# Changes to an antibody Fv directed at a molybdopterin synthase subunit

The target was the molybdopterin synthase sulfur carrier subunit from Actinomycetota.

Target sequence: MAQVHFSAGLRELTEGLAQVEVDASTVRGLITALDEMFPGVGDRLSEASSVAIDGEIFTDAEYEPVSENSEVHFLDIFQGG

Starting Fv, with VH and VL each numbered sequentially: VH: QVQLTESGPGLVAPSQSLSITCTVSGFSLTSYLVHWVRQPPGKGLEWLVVIRLVGKTYYNSALKSRLSISKDNSKSQVFLKMNSLQTDDTAMYYCARGSSMAYWGQGTTLTVSS VL: DIELTQSPATLSVTPGDSVSLSCRASQSVRRRLHWYQQKSHESPRLLIKYASDLESGIPSRFSGSGSGTDFTLSINSVETEDFGMYFCQQGRSNPYTFGGGTKLEIK

A model of the two together, with the target as the first chain:
């Protein structure tokens, strides 16, 4: 299962959880699976400009594969001033 | 294989309390939320309540005073309790998993009659 | 509460016809609108999730469109197994709500 990490700005939507393990094969599938767990989180994750998968950054990542032990971060969701 | 199964008393007298159980398999209640939905005979679907992963709950506002939901993650069970039953609570009661309710149980019939 | 209005209430068609079912929300549900089929004596079956995403195992003759307040379920070339009830459901705002349903019946 992939390990997904949530920034502090997402934690109201994730019931205070900082991370979860999710079974998915692509970034698109990961976002859907996360929204099935946490209604509303999918909208916020879809606003990300890029995704870090095991430290490598991808733009237009929708179809990028996610492996069983991947560490995943969604970037630029909460850029403040 | 994901499966949900409802069980309940079938027939209950008015003014009594209902307790029904959704037993799940193929997934953990720590990873997925569960809804209760009911359907009176020949009528549409009515959403009742959800319990989310860490235990946060949301209730149908018209029924909130009579409903409670809880779960036991180790037993893979979700419990619905409804007080002060009336004849118009007669319905099929379903549990369903996930935000999009992709998995449903077969339902359990509750009849409220003297 | 967000009210969902489904139309028509009943749609009579011949197998092979293409049809569209409407669901209108009283306020925006963005894309958090799901479609279910229910046949007699069965549990609801998810067809379309998040307005337009076809559920695994559902035939490609089913499709969904719309966002915000106006949504459509389309069935291209209705088959005899498609007759039954169709419900929409919003997952944007608690309490979640269902539409009143559309009955698809043989002409």
């Amino acid at each position: 299962m992939a390990q997904v990490h949530f920034s502090a700005g997402l934690r109201e939507l994730t019931e205070g959880l900082a991370q979860v393990e999710v079974d998915a094969s692509t970034v698109r599938g990961l976002i859907t699976a996360l929204d099935e767990m946490f209604p509303g989180v999918g909208d916020r994750l879809s606003e990300a400009s890029s995704v870090a998968i095991d430290g490598e950054i991808f733009t237009d990542a929708e179809y990028e594969p996610v492996s069983e032990n991947s560490e995943v971060h969604f970037l630029d969701i909460f850029q403040g001033g | 294989q994901v499966q949900l199964t409802e069980s309940g008393p079938g027939l209950v007298a008015p003014s009594q309390s209902l307790s029904i159980t959704c037993t799940v398999s193929g997934f953990s209640l720590t990873s997925y939320l569960v809804h209760w939905v009911r359907q009176p005979p020949g009528k549409g679907l009515e959403w009742l309540v959800v319990i989310r992963l860490v235990g946060k709950t949301y209730y149908n506002s018209a029924l909130k005073s009579r409903l409670s939901i809880s779960k036991d993650n180790s037993k893979s069970q979700v419990f619905l309790k409804m007080n002060s039953l009336q004849t118009d609570d007669t319905a099929m009661y379903y549990c369903a998993r996930g935000s999009s309710m992709a998995y449903w149980g077969q339902g359990t019939t509750l009849t409220v009659s003297s | 509460d967000i009210e969902l209005t489904q139309s028509p209430a009943t749609l009579s068609v011949t197998p092979g016809d293409s049809v569209s079912l409407s669901c209108r929300a009283s306020q925006s549900v963005r894309r958090r609108l799901h479609w279910y089929q229910q046949k007699s004596h069965e549990s609801p079956r998810l067809l379309i999730k998040y307005a337009s995403d076809l559920e695994s195992g559902i035939p490609s003759r089913f499709s969904g469109s719309g966002s915000g307040t106006d949504f459509t379920l389309s069935i291209n070339s209705v088959e005899t197994e498609d007759f039954g009830m169709y419900f929409c459901q919003q997952g944007r705002s608690n309490p979640y709500t269902f539409g009143g349903g559309t009955k698809l019946e043989i002409k």

All complexes were computer models, and every binding outcome was predicted from them rather than measured.

Round 1. When VH Ser100Val was introduced, the predicted verdict for binding was severe impairment. In CDR-H3, the serine had hydrogen-bonded to target Glu36 through its backbone and side chain. The variant could not be placed reliably on the target, possibly because valine has no hydroxyl to offer a carboxylate. The starting design remained the template, the best design so far.

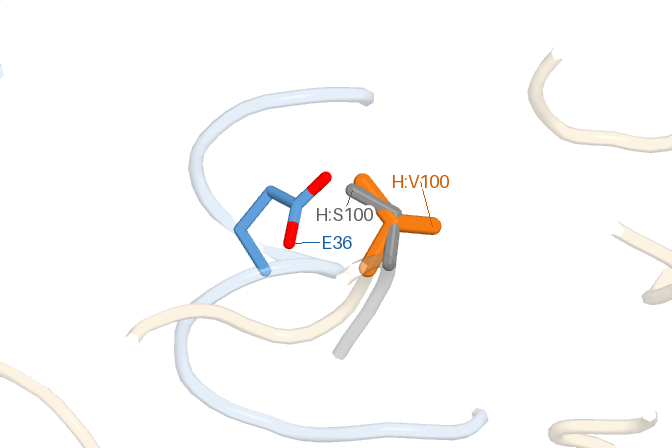
VH Ser100Val overlaid on the template pose, with the old side chain gray, the new one orange and target Glu36 blue. Dashes in these pictures mark polar contacts in a single prediction; the text counts only contacts that most of the models share.

Round 2. The VL Lys49Tyr variant was a weaker predicted binder than the template. This framework lysine had only grazed target Thr32 and Glu36, and the variant's binding position was uncertain, so the contacts did not explain the loss. Lysine was retained.

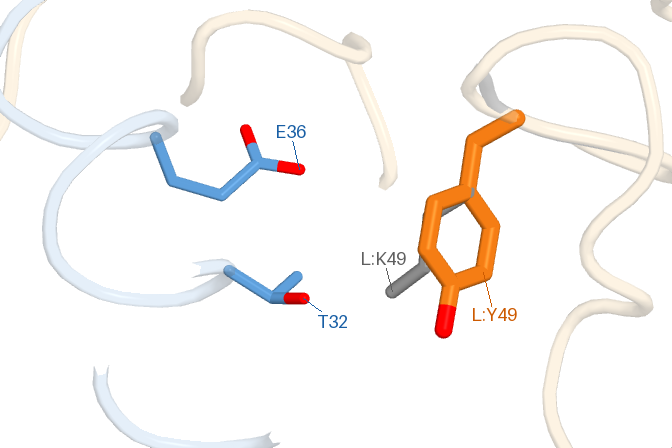
VL Lys49Tyr overlaid on the template pose, beside target Thr32 and Glu36.

Round 3. Carrying VL Tyr50His, the Fv was expected to bind about as well as the template. Histidine kept this CDR-L2 position's hydrogen bond to target Asp35 but not its packing there. Salt bridges from VL Arg30 to target Asp43 and from VL Asp53 to target Arg28 also disappeared, suggesting that they contributed little. The change was not adopted.

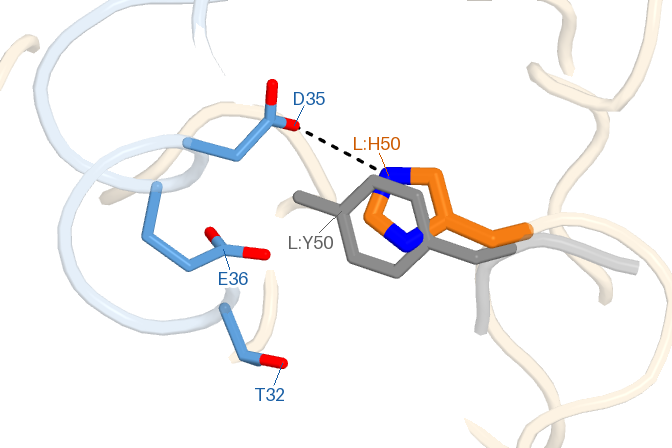
VL Tyr50His with target Thr32, Asp35 and Glu36.

Round 4. VH Arg52Lys with VL Lys49Arg gave a poorer predicted binder than the template. In CDR-H2, VH Arg52 had hydrogen-bonded to the backbone of target Leu13, whereas VL Lys49 had made little contact. No dependable complex emerged. Both changes preserved charge, which pointed to shape or hydrogen-bond geometry, but neither could be blamed alone, and both were dropped.

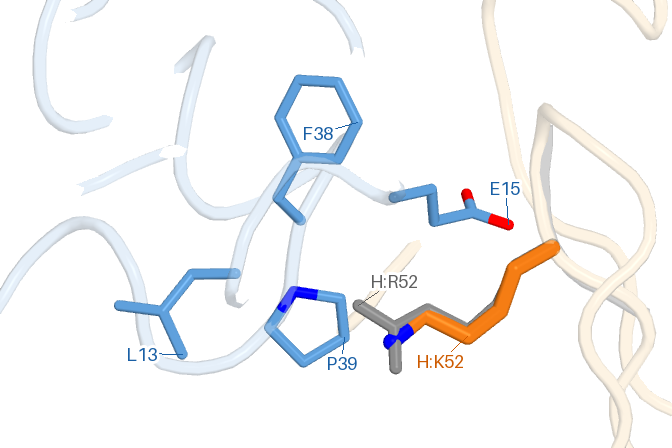
VH Arg52Lys with target Leu13, Glu15, Phe38 and Pro39.

Round 5. In silico, VL Arg32Asn lowered affinity for the target. The CDR-L1 arginine had formed salt bridges with target Asp35 and Asp43 and rested against Gly40. A short, neutral asparagine probably could not span these acidic residues, although the modeled complex was too uncertain to show this. Arginine stayed.

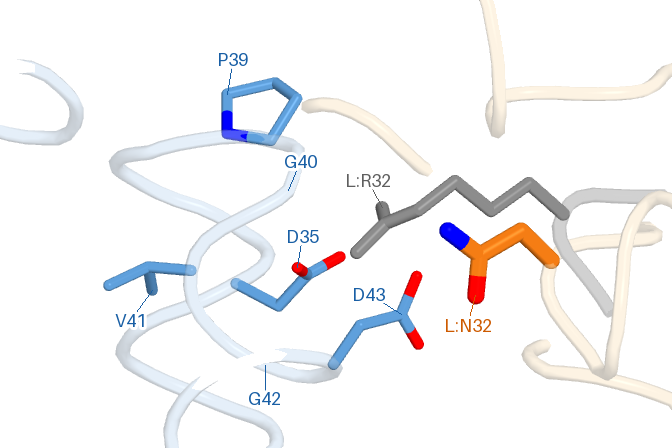
VL Arg32Asn with target Asp35, Gly40, Asp43 and their neighbors.

Round 6. With VH Ser99Arg introduced, the computed verdict was a large loss of binding. The CDR-H3 serine had lain against target Glu36 and hydrogen-bonded to the backbone of target Asp35 and Glu36. The variant had no well-defined binding mode and was discarded. Arginine was presumably too bulky for so close an approach, despite the acidic surroundings.

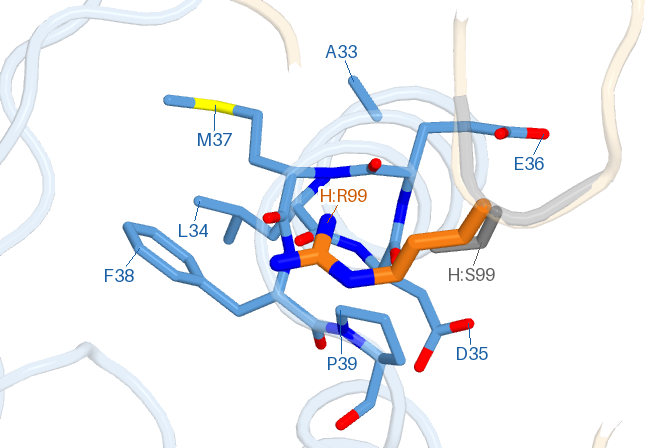
VH Ser99Arg overlaid on the template pose, with target Ala33 through Pro39.

Round 7. The variant combining VH Ser31Arg and VH Leu53Ile was a stronger predicted binder than the template. In CDR-H1, serine had merely brushed target Met37, whereas the longer arginine reached target Met1 and hydrogen-bonded to the backbone of Glu21. In CDR-H2, isoleucine kept leucine's backbone hydrogen bond to target Glu15 and its packing against Met37 and Phe38. The added reach may have helped, but the changes were not tested separately. The pair entered the template.

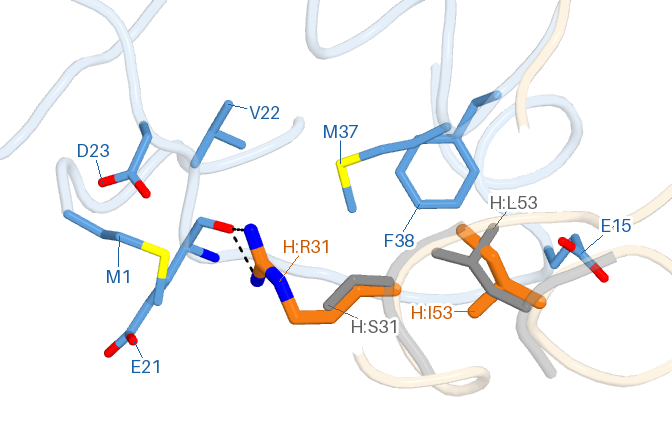
VH Ser31Arg and VH Leu53Ile with target Met1, Glu15, Glu21, Met37 and Phe38.

Round 8. Carrying VH Leu33Pro, the Fv was predicted to bind far more strongly than the template. Leucine at this CDR-H1 position had contacted target Pro39. Proline also met target Met37, and neighboring VH Tyr32 gained packing against target Glu36. The compact ring may have fitted this nonpolar patch more closely or steadied the loop. This variant became the template.

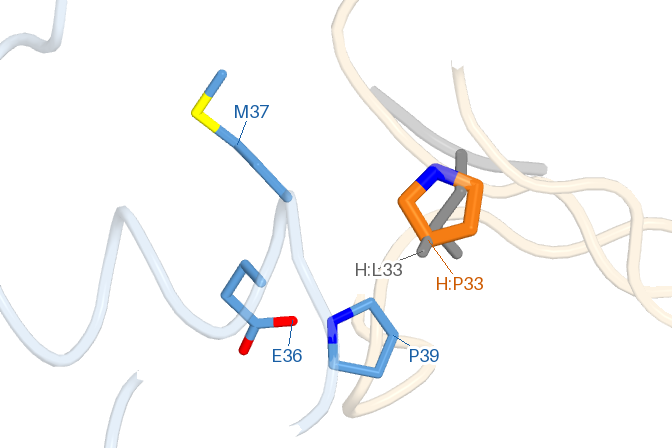
VH Leu33Pro with target Glu36, Met37 and Pro39.

Round 9. VH Arg31Met gave a poorer modeled binder than the template. Methionine kept contact with target Met37 and added Val20, but lost the hydrogen bond to the Glu21 backbone. VH Ile53 also exchanged its backbone hydrogen bond to target Glu15 for packing. Extra packing apparently did not repay the polar losses, and arginine was kept.

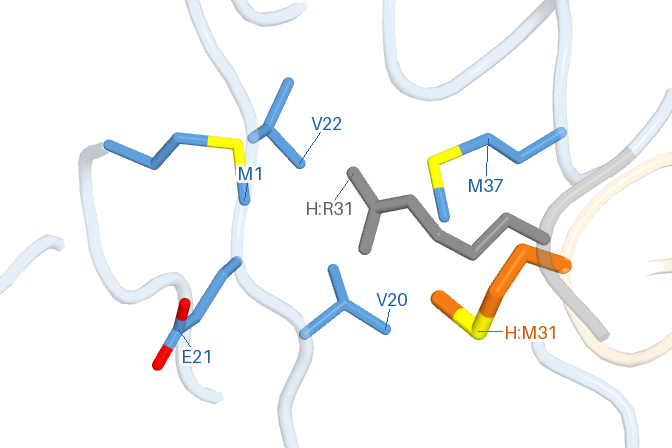
VH Arg31Met with target Val20, Glu21 and Met37.

Round 10. In silico, VH Ser99Leu sharply lowered affinity. Serine had fitted against target Glu36 and Pro39 while hydrogen-bonding to Asp35 and Glu36. Leucine, like arginine before it, yielded no trustworthy complex, suggesting that added bulk or the missing hydroxyl mattered more than charge. The template stood.

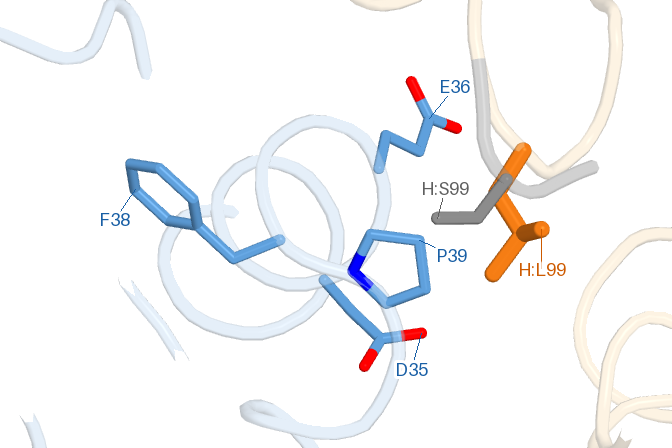
VH Ser99Leu with target Asp35, Glu36, Phe38 and Pro39.

Round 11. When VH Ile53Leu and VH Val54Ile were introduced, the predicted verdict was impairment. Both CDR-H2 positions kept their backbone hydrogen bonds to target Glu15. However, VH Leu53 packed against target Glu15 in place of Met37, and VH Ile54 lost valine's contact with target Leu17. A poorer hydrophobic fit was a plausible cause, with each change's share unknown. Neither was kept.

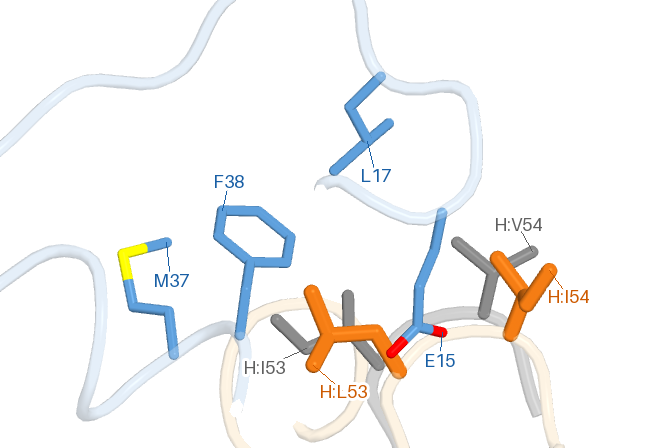
VH Ile53Leu and VH Val54Ile with target Glu15, Leu17, Met37 and Phe38.

Round 12. The variant with VH Gly55Tyr and VH Ser100Ile was a far weaker predicted binder than the template. In CDR-H2, tyrosine made a backbone hydrogen bond to target Glu15, which glycine had scarcely contacted. Isoleucine replaced serine's hydrogen bonds to target Glu36 with packing, and VH Tyr32 and VH Ser99 also lost contacts with that glutamate. Round 1 made VH Ser100Ile the likelier cause, although the tyrosine was never tested alone. Both were discarded.

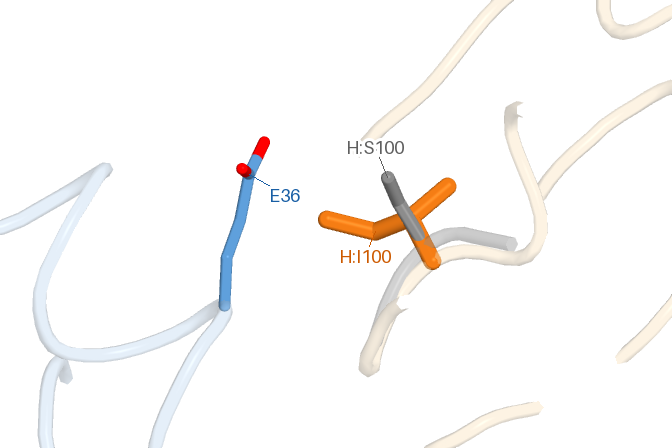
VH Ser100Ile with target Glu36.

Round 13. Carrying VH Ser100Arg, the Fv was expected to bind much more weakly than the template. Arginine formed a salt bridge with target Glu36 and lay against it, but serine's hydrogen bonds were gone. VL Tyr50 also lost its packing against target Asp35, and VL Asp53 its salt bridge to target Arg28. Complementary charge seemed no substitute for a small hydrogen-bond donor, so serine remained.

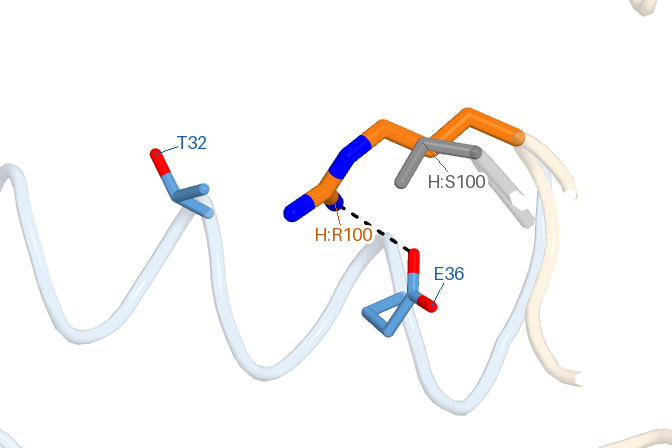
VH Ser100Arg with target Thr32 and Glu36.

Round 14. VH Tyr32Phe left predicted binding on par with the template. Either ring at this CDR-H1 position packed against target Glu36 and Met37, implying that the hydroxyl was dispensable. VL Lys49 gained a salt bridge to target Glu36 without evident benefit, and the template was unchanged.

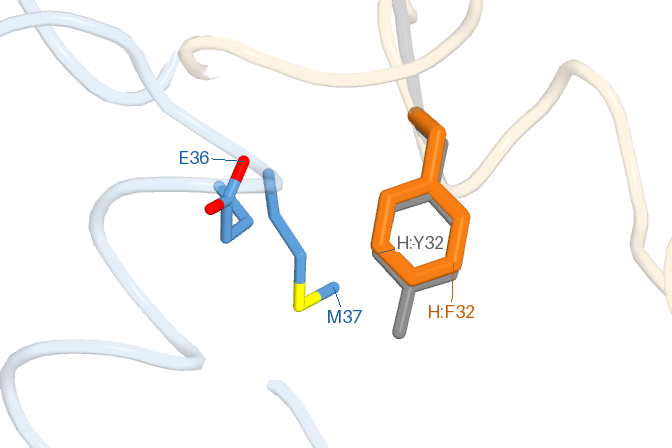
VH Tyr32Phe with target Glu36 and Met37.

Round 15. In silico, VH Arg31Ser together with VH Pro33Ser greatly lowered affinity. Arginine had hydrogen-bonded to the backbone of target Glu21 and touched Met37, while proline had covered target Met37 and Pro39. The variant could not be positioned with confidence and was dropped. The serines probably lacked the reach and nonpolar surface of the residues they replaced, though their effects could not be separated.

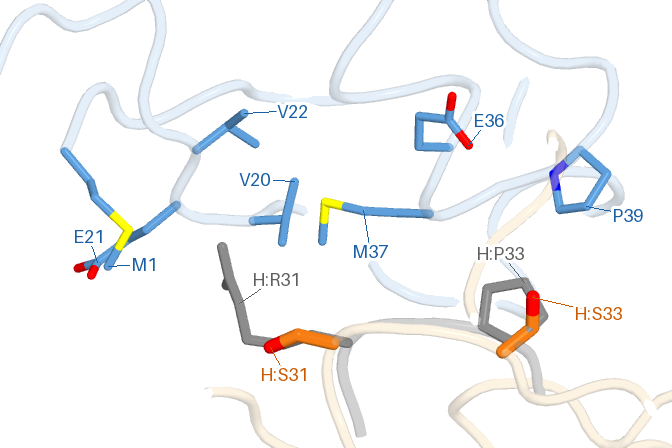
VH Arg31Ser and VH Pro33Ser overlaid on the template pose, with target Glu21, Met37 and Pro39.

Round 16. When VH Arg52Trp was introduced, the predicted verdict was improvement. In the template, arginine had a hydrogen bond to the backbone of target Leu13, a salt bridge to Glu15 and contact with Pro39. Tryptophan gave up the polar bonds and lay against target Glu15, Phe38 and Pro39, where its broad ring plausibly suited the partly nonpolar surface. Elsewhere, VH Lys56 gained packing against target Glu15, VL Arg32 a hydrogen bond to the target Gly40 backbone, and VL Lys49 a salt bridge to target Glu36, while VH Arg31 left target Met37. The change joined the template.

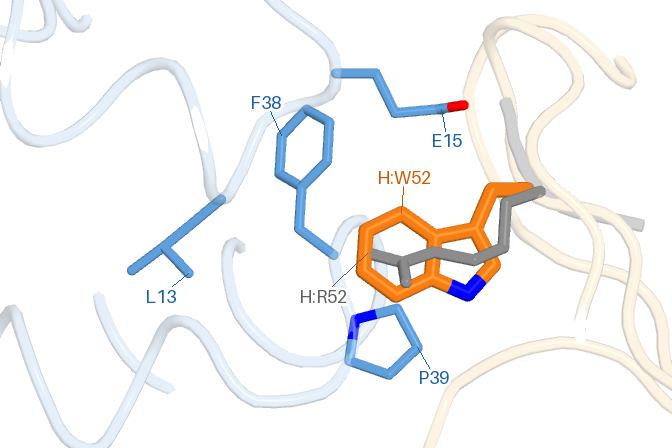
VH Arg52Trp with target Leu13, Glu15, Phe38 and Pro39.

Round 17. The variant with VH Gly98Asn and VL Arg32Lys was a much weaker computed binder than the template. In CDR-H3, asparagine hydrogen-bonded to and packed against target Glu36, which glycine had only skimmed. However, VH Tyr32 and VL Lys49 lost contacts with that glutamate, and VH Ser99 lost its bond to the target Asp35 backbone. VL Lys32 kept the salt bridges to target Asp35 and Asp43 but no longer engaged Gly40. Crowding by asparagine, loss of the guanidinium group or both could have been responsible. Neither change was kept.

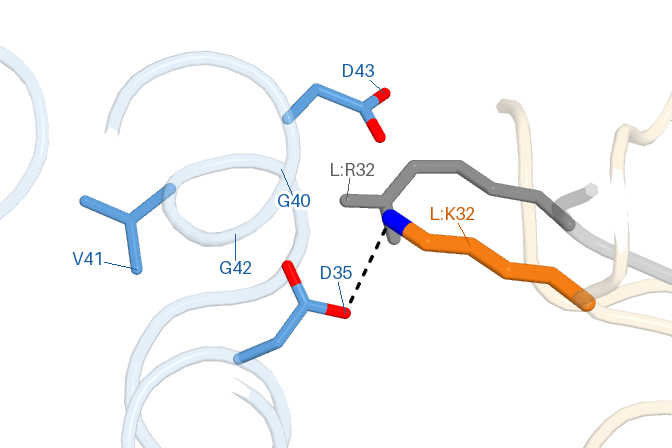
VL Arg32Lys with target Asp35, Gly40 and Asp43.

Round 18. Carrying VH Ser99Ile, the Fv was predicted to bind more weakly than the template. Isoleucine still rested against target Glu36 and Pro39 but made none of serine's hydrogen bonds. Adjacent VH Ser100 also lost its bonds to target Glu36, suggesting that the larger side chain disturbed the loop's approach. Serine was retained.

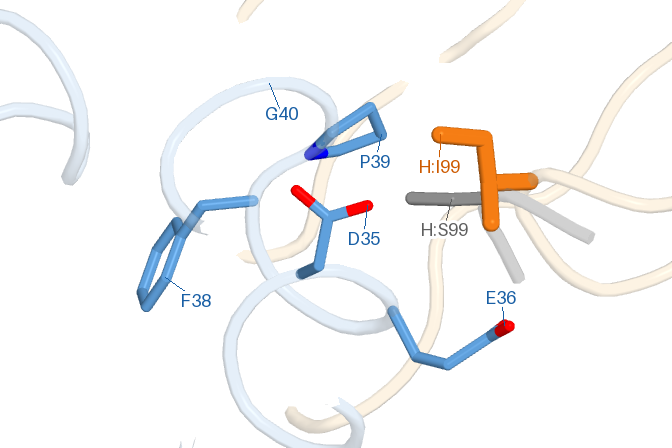
VH Ser99Ile with target Asp35, Glu36 and Pro39.

The best design was the template from round 16, which carried VH Ser31Arg, Leu33Pro, Arg52Trp and Leu53Ile with VL unchanged. It was predicted to bind far better than the starting Fv, and its interface was modeled with confidence.

Final sequence: VH: QVQLTESGPGLVAPSQSLSITCTVSGFSLTRYPVHWVRQPPGKGLEWLVVIWIVGKTYYNSALKSRLSISKDNSKSQVFLKMNSLQTDDTAMYYCARGSSMAYWGQGTTLTVSS VL: DIELTQSPATLSVTPGDSVSLSCRASQSVRRRLHWYQQKSHESPRLLIKYASDLESGIPSRFSGSGSGTDFTLSINSVETEDFGMYFCQQGRSNPYTFGGGTKLEIK

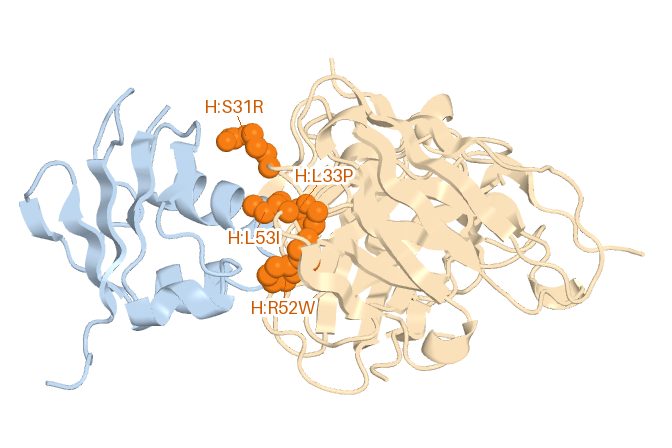
The final complex, with the target pale blue, the binder pale orange and side chains that differ from the start as orange spheres.

The predictions favored small hydrogen-bonding residues against the target helix bearing Asp35 and Glu36. Serine was preferred at VH positions 99 and 100, where every larger replacement tried, hydrophobic or positively charged, lowered predicted binding. Arginine at VL position 32 linked target Asp35, Gly40 and Asp43, and no variant lacking it did as well.

Around target Leu17, Met37, Phe38 and Pro39, the models favored closely fitting nonpolar side chains. The evidence was clearest for VH Pro33 and VH Trp52, while support for VH Ile53 and VH Val54 came only from paired changes. The CDR-H2 backbone held target Glu15, and a long hydrogen-bond donor, VH Arg31, reached the backbone of target Glu21. Other rings were tolerated at VH position 32 and VL position 50, without gain.

The predictions argued against enlarging the CDR-H3 serines, neutralizing VH Arg31 or VL Arg32, and placing tyrosine at VL position 49. An added salt bridge was not by itself a sign of progress, as close fit and preserved hydrogen bonds to target Glu36 appeared to matter more.